A tryptophan on a strand is the landmark of this site on an ankyrin repeat domain-containing protein from Paenibacus. Histidines, small nonpolar side chains and charged groups make up much of the remaining surface.

Target sequence: MPRGPLNHELVREFIVAAHGDYDEVARLLKQEPALVHGVIDWGSGDWESALGAASHTGNFSIARLLLAHGARMDIFAAAMLGELNVVKAIVENHPETVYAKGPHGISLIRHAEAGGNSAIFVYEYLSSFLSKEVVGK

The starting design, an 87-residue minibinder: MKKKKINEKKEKKYAKILKEILKLAKDHPKIYKKSLKMLRYFEDMIDDPENPESFLTLMYYFLEYLIRKAKKNGIDVEEPEKLLKEN

In silico complex, binder last:
């Protein structure tokens, strides 16, 4: 028998955990692997996935765990993780993405900032576009 | 844009509830650590003038999550839970 849709409250709990509770993310993934693809609308279209939660909070271990379980890579996770070649590939083909906002309206460059030293080259790359827009460079 | 004053009142209420849970969890290292990380996140987002109204919903469910974990660990969070459910 196929299982029905995941319990909405369980999905919410998983995404809350993904903001910083590695042990709970790992526990829930073992219990229900399908949670890795869960998303929630916090209201007014503020959609967030577990990978999104880990990304804007700078949680490398949670992000890598989710990716290992099949979470779909996106530019926000790539920015936090310091994956410059991924970020460049998207921005070079879709320049407007530099100004994209992730969950809670958090900008792409703030995701690089959350990545700290590991994401410094992504941060510098994105900064170059923001400086040009301000018309100082 | 600046946040509405109504949002600021609820944010202060939720931050106060979290500080109560921190006090109750002093002898429970795992819950205390979770509560402290969550408080830092709340404070960072409260200070962000661009935070969206949906952040209030996120704060509510963060507290609900923490209360549920605290209960499982034998912490009496009846009063914080009551305060969270009041409007």
């Amino acid at each position: 028998m196929p299982r029905g849709p995941l319990n909405h409250e369980l999905v919410r709990e998983f995404i809350v955990a993904a903001h910083g509770d590695y042990d709970e993310v790992a526990r829930l993934l073992k219990q229900e692997p399908a949670l890795v693809h869960g998303v929630i609308d916090w209201g007014s279209g503020d959609w967030e996935s577990a990978l999104g939660a880990a990304s804007h909070t700078g949680n490398f271990s949670i992000a890598r765990l989710l990716l290992a379980h099949g979470a779909r890579m996106d530019i926000f996770a790539a920015a936090m993780l310091g994956e410059l070649n991924v970020v460049k590939a998207i921005v070079e083909n879709h320049p407007e993405t530099v100004y994209a906002k992730g969950p809670h309206g958090i900008s792409l460059i703030r995701h690089a900032e959350a990545g700290g030293n590991s994401a410094i080259f992504v941060y510098e790359y994105l900064s170059s576009f923001l400086s040009k827009e301000v018309v100082g460079k | 844009m600046k946040k509405k004053k109504i949002n600021e009142k609820k944010e202060k209420k939720y931050a106060k509830i979290l500080k109560e849970i921190l006090k109750l969890a002093k002898d429970h290292p795992k819950i205390y650590k979770k509560s402290l990380k969550m408080l830092r996140y709340f404070e960072d987002m409260i200070d962000d003038p661009e935070n969206p109204e949906s952040f209030l919903t996120l704060m509510y469910y963060f507290l609900e999550y923490l209360i549920r974990k605290a209960k499982k660990n034998g912490i009496d969070v009846e009063e914080p839970e009551k305060l969270l459910k009041e409007n």

All structures and binding outcomes here are computed predictions, and none comes from an experiment. The binder meets the target through its second and third helices and the loop between them. Each candidate makes replacements in the working design, the best binder so far.

Can you say whether F42L/T57K raises binding?

Prediction: It doesn't; it lowers it sharply. Binder position 42, in helix 2, has no lasting target contact in either form, while position 57, in helix 3, rests against target W42 in both. The contacts leave the size of the loss unexplained.

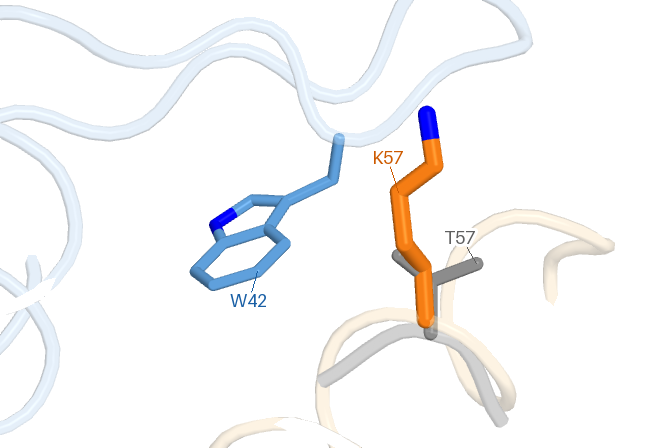
T57K beside target W42, with the old side chain gray, the new one orange and the target blue. Dashes in these pictures mark polar contacts in a single prediction; some don't hold up in repeat predictions, and the text doesn't count them.

Does D48K/E50D confer improved recognition of the target?

Prediction: No; recognition is about the same, and the pair is not kept. In the binder's loop, K48 trades a salt bridge to target R110 for contact between like charges. D50 grazes target H104, which binder M45 now also meets, perhaps offsetting that cost.

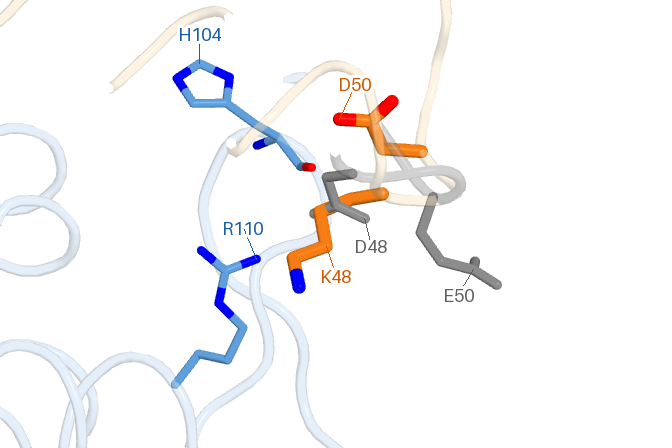
D48K/E50D with target H104 and R110.

Is the F62L/R68L variant an improvement over the working design?

Prediction: No, it's a step backward. In helix 3, L62 still touches target V16 and H19, while L68 loses a faint contact with target E13. Leucine may cover that patch less well than an aromatic ring, though the replacements are not tested separately.

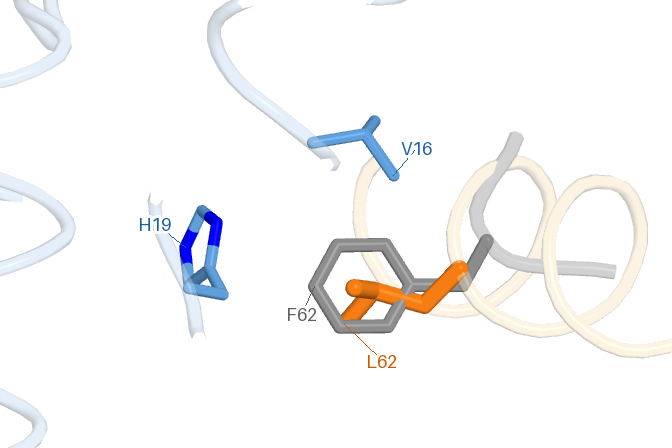
F62L with target V16 and H19.

Can you say whether K34F/Y41P/L58I/K69Q raises binding?

Prediction: It doesn't; it lowers it. Binder I58 keeps leucine's partners, but positions 34 and 69 give up salt bridges to target D21, E13 and E24. Binder P41 retains target H56 while losing H19 and T57, and proline may also distort helix 2.

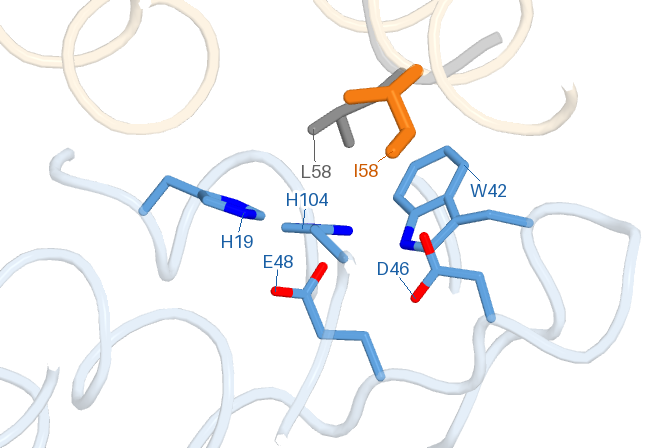
L58I among target H19, W42 and H104.

Does K34Q/D48K/P52K/Y61E improve recognition?

Prediction: No, recognition worsens greatly. Binder Q34 exchanges a salt bridge to target D21 for a hydrogen bond, K48 faces the like charge of target R110, and K52 leaves target H104. Binder E61 touches target R12 and W42 without forming a salt bridge, so little seems to repay the losses.

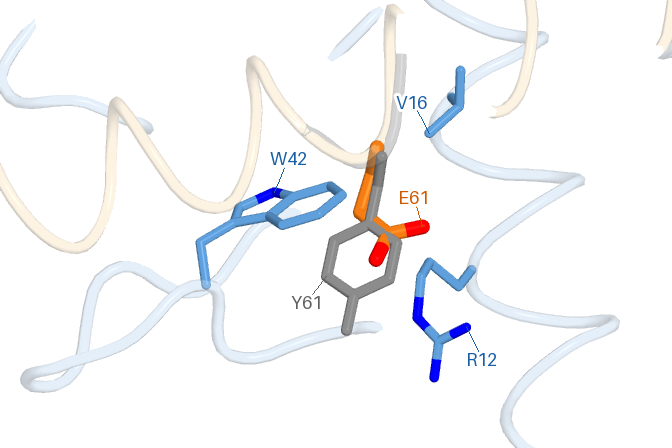
Y61E with target R12, V16 and W42.

Is P52N/F62N an improvement for binding the target?

Prediction: No, it's a setback. At the start of helix 3, N52 adds a backbone hydrogen bond to target H104. However, the small, polar N62 loses target H19 and only brushes V16, which plausibly outweighs the gain.

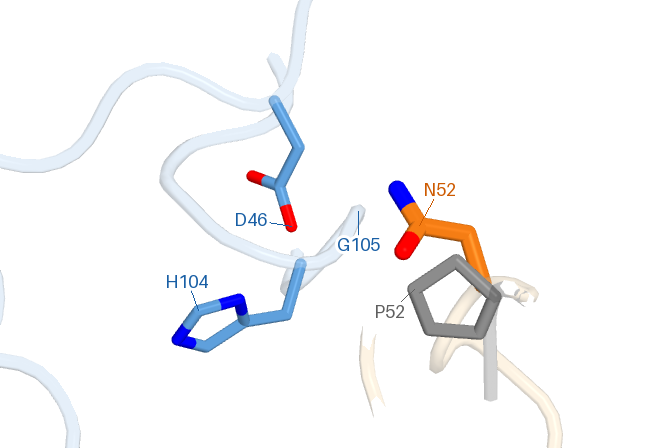
P52N with target D46, H104 and G105.

Can you say whether D48K/E50D/L58M/Y61E raises binding?

Prediction: It does, and this candidate becomes the working design. The binder shifts on the target. Its D50 forms a salt bridge with target K101 and a backbone hydrogen bond with G105, while its K48 pairs with target E113. In helix 3, flexible M58 reaches target H19 as well as W42 and H104, and E61 makes a salt bridge to target R12.

The loop pair changes little alone, and Y61E appears in an earlier losing candidate, so the benefit probably depends on the combination and the new pose.

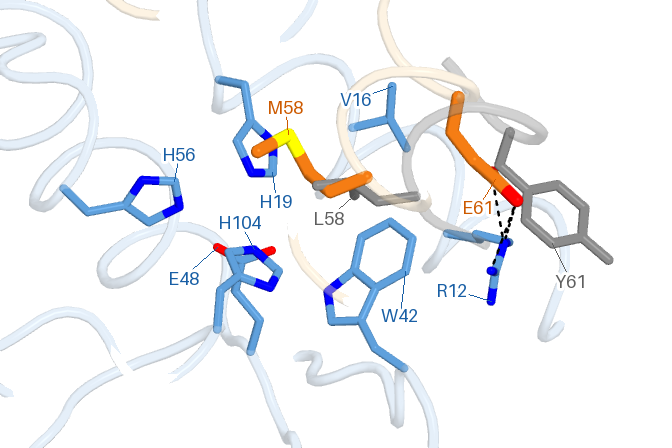
L58M/Y61E with target R12, H19, W42 and H104.

Does K34I/D44M/F62L/K69R confer better recognition?

Prediction: No, recognition is much worse. Binder M44 removes a negative charge near target E113, but I34 loses the salt bridge to target D21, and R69 pairs with that aspartate instead of target E24. Binder L62 no longer reaches target G20, and the loop's bridge to target K101 disappears. Losing the ring at 62 again accompanies a decline.

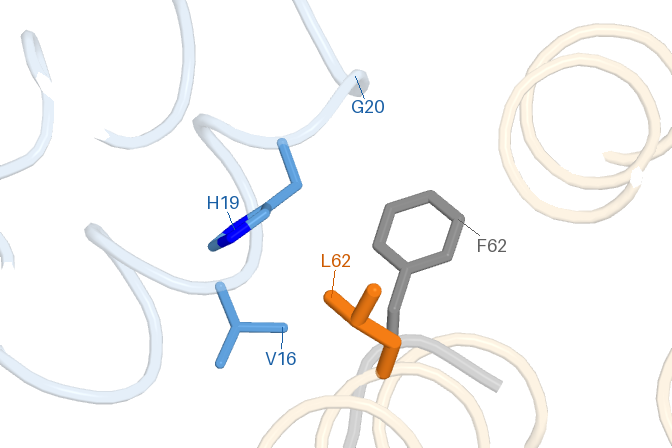
F62L with target V16, H19 and G20.

Is T57I/M58L/E61Y/R68K an improvement over the working design?

Prediction: No, it's a large step backward. Binder I57 and K68 keep their predecessors' partners. Restoring L58 drops its contact with target H19, and restoring Y61 removes the salt bridge to target R12, suggesting that one or both interactions matter in this pose.

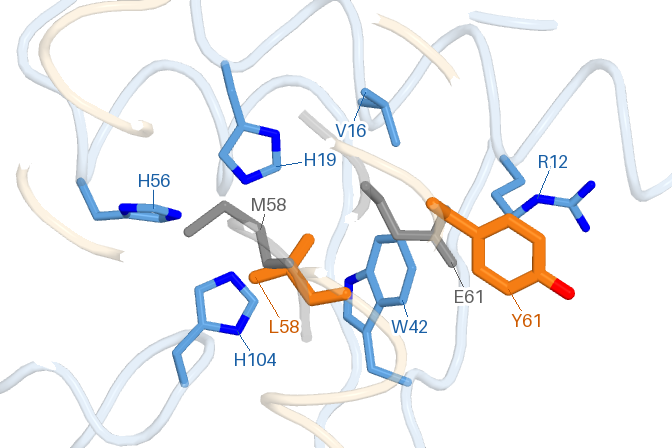
M58L/E61Y with target R12, H19, W42 and H104.

Can you say whether K34M/Y65H raises binding?

Prediction: It does, and both replacements are carried forward. In helix 2, M34 gives up a salt bridge but lies against target G20 and D21. In helix 3, H65 keeps the hydrogen bond to target D21 and contact with A17, exchanging E13 and V16 for E24. Binder E61 now touches target V16. A compact polar ring may suit this acidic patch, although neither replacement can be credited alone.

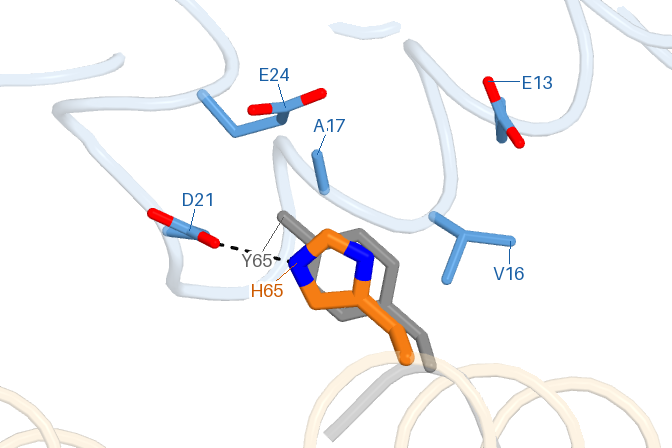
Y65H with target E13, V16, A17, D21 and E24.

Does E61S/H65T improve recognition of the target?

Prediction: No, recognition worsens. Binder S61 offers target R12 a hydrogen bond in place of a salt bridge, and T65 touches target V16 instead of A17, D21 and E24. These shorter side chains seem less able to engage the charged groups.

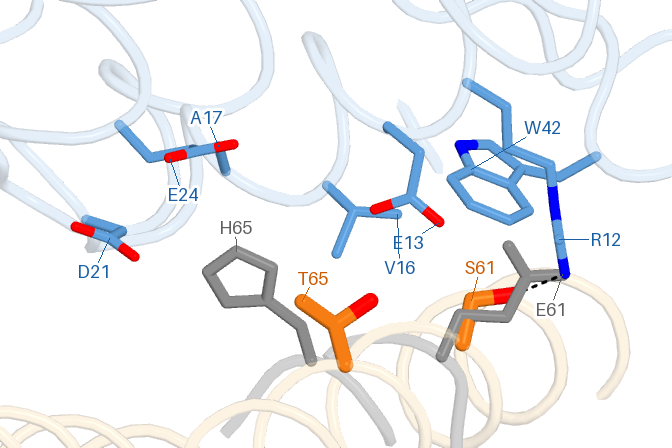
E61S/H65T with target R12, V16, D21, E24 and W42.

Is the Y41T/K69Q variant a better binder than the working design?

Prediction: No, it's a weaker one. Binder T41 only skims target H56 and T57, losing tyrosine's hydrogen bond to the histidine. Neutral Q69 forfeits the salt bridges to target D21 and E24. Lost reach and lost charge could both contribute.

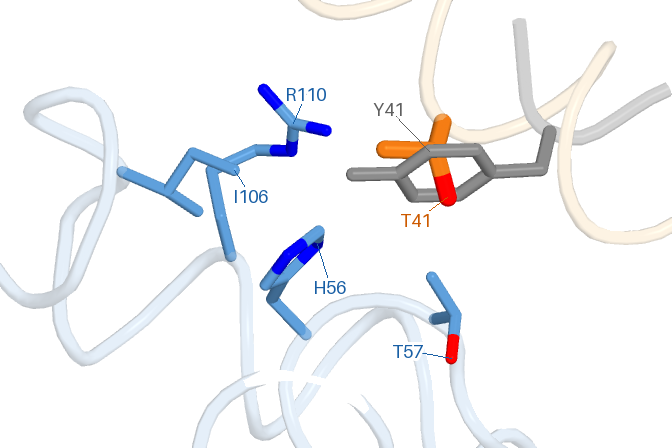
Y41T with target H56, T57, I106 and R110.

Can you say whether M58S/F62Y raises binding?

Prediction: It doesn't; binding is about level, and the working design stays. Binder Y62 preserves the ring's contacts with target V16, H19 and G20. Binder S58 keeps target W42 and hydrogen-bonds to H104. It loses target H19, but binder M59 picks up that contact, which may explain why so small a residue is tolerated.

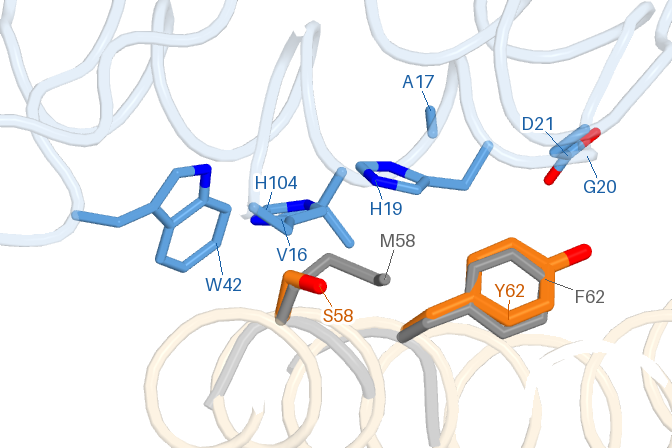
M58S/F62Y with target V16, H19, G20, W42 and H104.

Does K37Q/Y41F/S54N/M58F confer improved recognition?

Prediction: No, recognition declines. Binder Q37 moves its hydrogen bond from target G58 to N59, and F41 lacks the hydroxyl to bond with target H56. Binder N54 and F58 add contacts, yet the loop's P49 and D50 lose theirs with target H104. Added bulk may unsettle the neighboring loop.

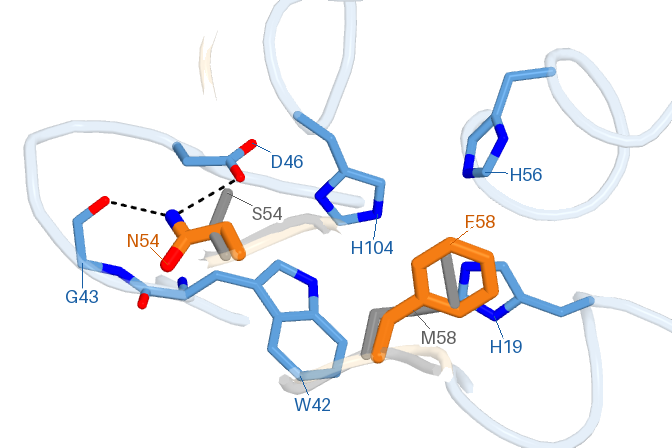
S54N/M58F with target W42, G43, D46, H56 and H104.

Is P49R/S54R an improvement over the working design?

Prediction: No, it's a step back. Binder R49 abandons proline's place against target H104 and I106. Binder R54 hydrogen-bonds to the backbone of target W42 instead of to D46, and binder D50 loses its backbone bond to target H104. A loosened loop is a plausible cause.

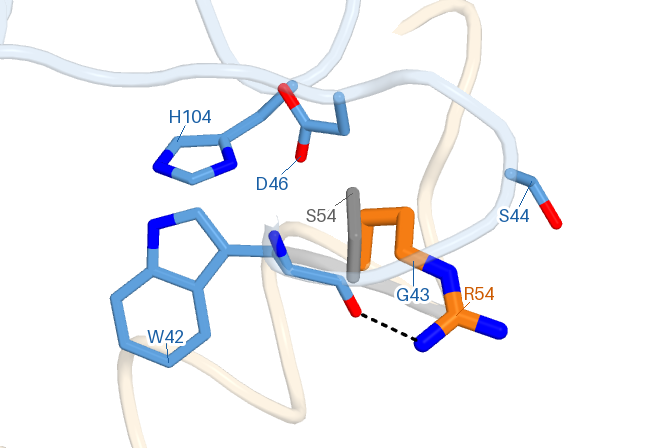
S54R with target W42, D46 and H104.

Can you say whether Y41G/D44S/D50N/E61D raises binding?

Prediction: It doesn't; binding falls steeply. The binder shifts, with G41 and S44 making only glancing contacts and N50 letting go of target K101, H104 and G105. Binder D61 keeps the salt bridge to target R12 but loses V16 and W42, suggesting that glutamate's length is useful along with its charge.

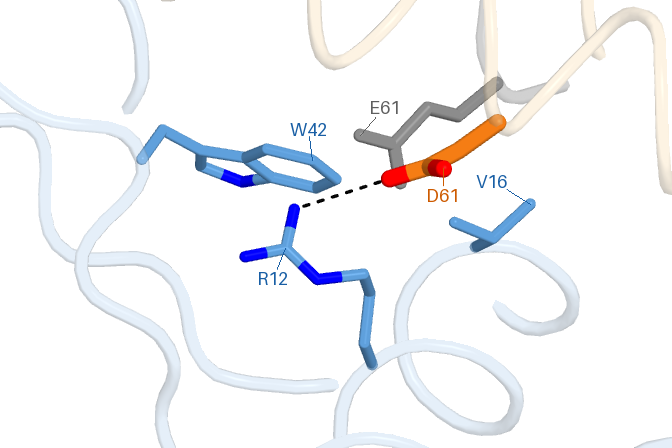
E61D with target R12, V16 and W42.

The best design overall carries K34M/D48K/E50D/L58M/Y61E/Y65H. It is predicted to bind far better than the start, and its interface is modelled with confidence.

Final sequence: MKKKKINEKKEKKYAKILKEILKLAKDHPKIYKMSLKMLRYFEDMIDKPDNPESFLTMMYEFLEHLIRKAKKNGIDVEEPEKLLKEN

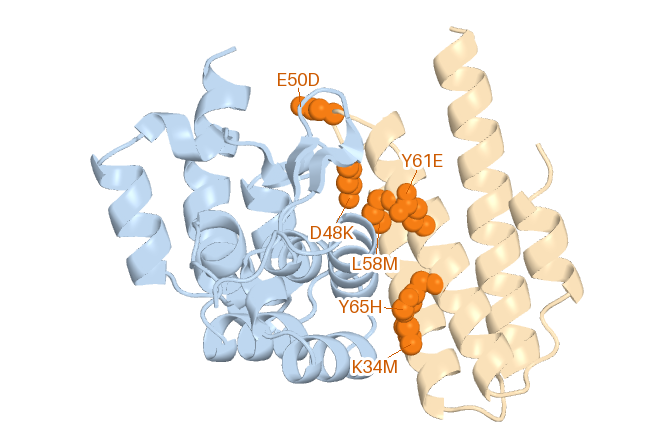
The final complex, with the target pale blue, the binder pale orange and side chains that differ from the start as orange spheres.

Because the replacements come in groups, what this target wants at each position is an inference. On binder helix 3, the predictions favor an aromatic ring at 62 over target V16, H19 and G20, and a glutamate at 61 that pairs with target R12 while resting on W42. Methionine at 58 spans target H19, W42 and H104, though serine is tolerated alongside binder Y62. Histidine at 65 and lysine at 69 suit the target's acidic D21 and E24, and serine at 54 supplies a hydrogen bond to target D46.

On helix 2, they favor tyrosine at 41 for target H56 and, together with binder H65, methionine at 34. In the loop, they favor P49 and D50 lying along the target's stretch from K101 to I106. They weigh against combinations that remove the ring at 62, replace the tyrosine at 41, neutralize 69, shorten the glutamate at 61 or pull the loop away from target H104.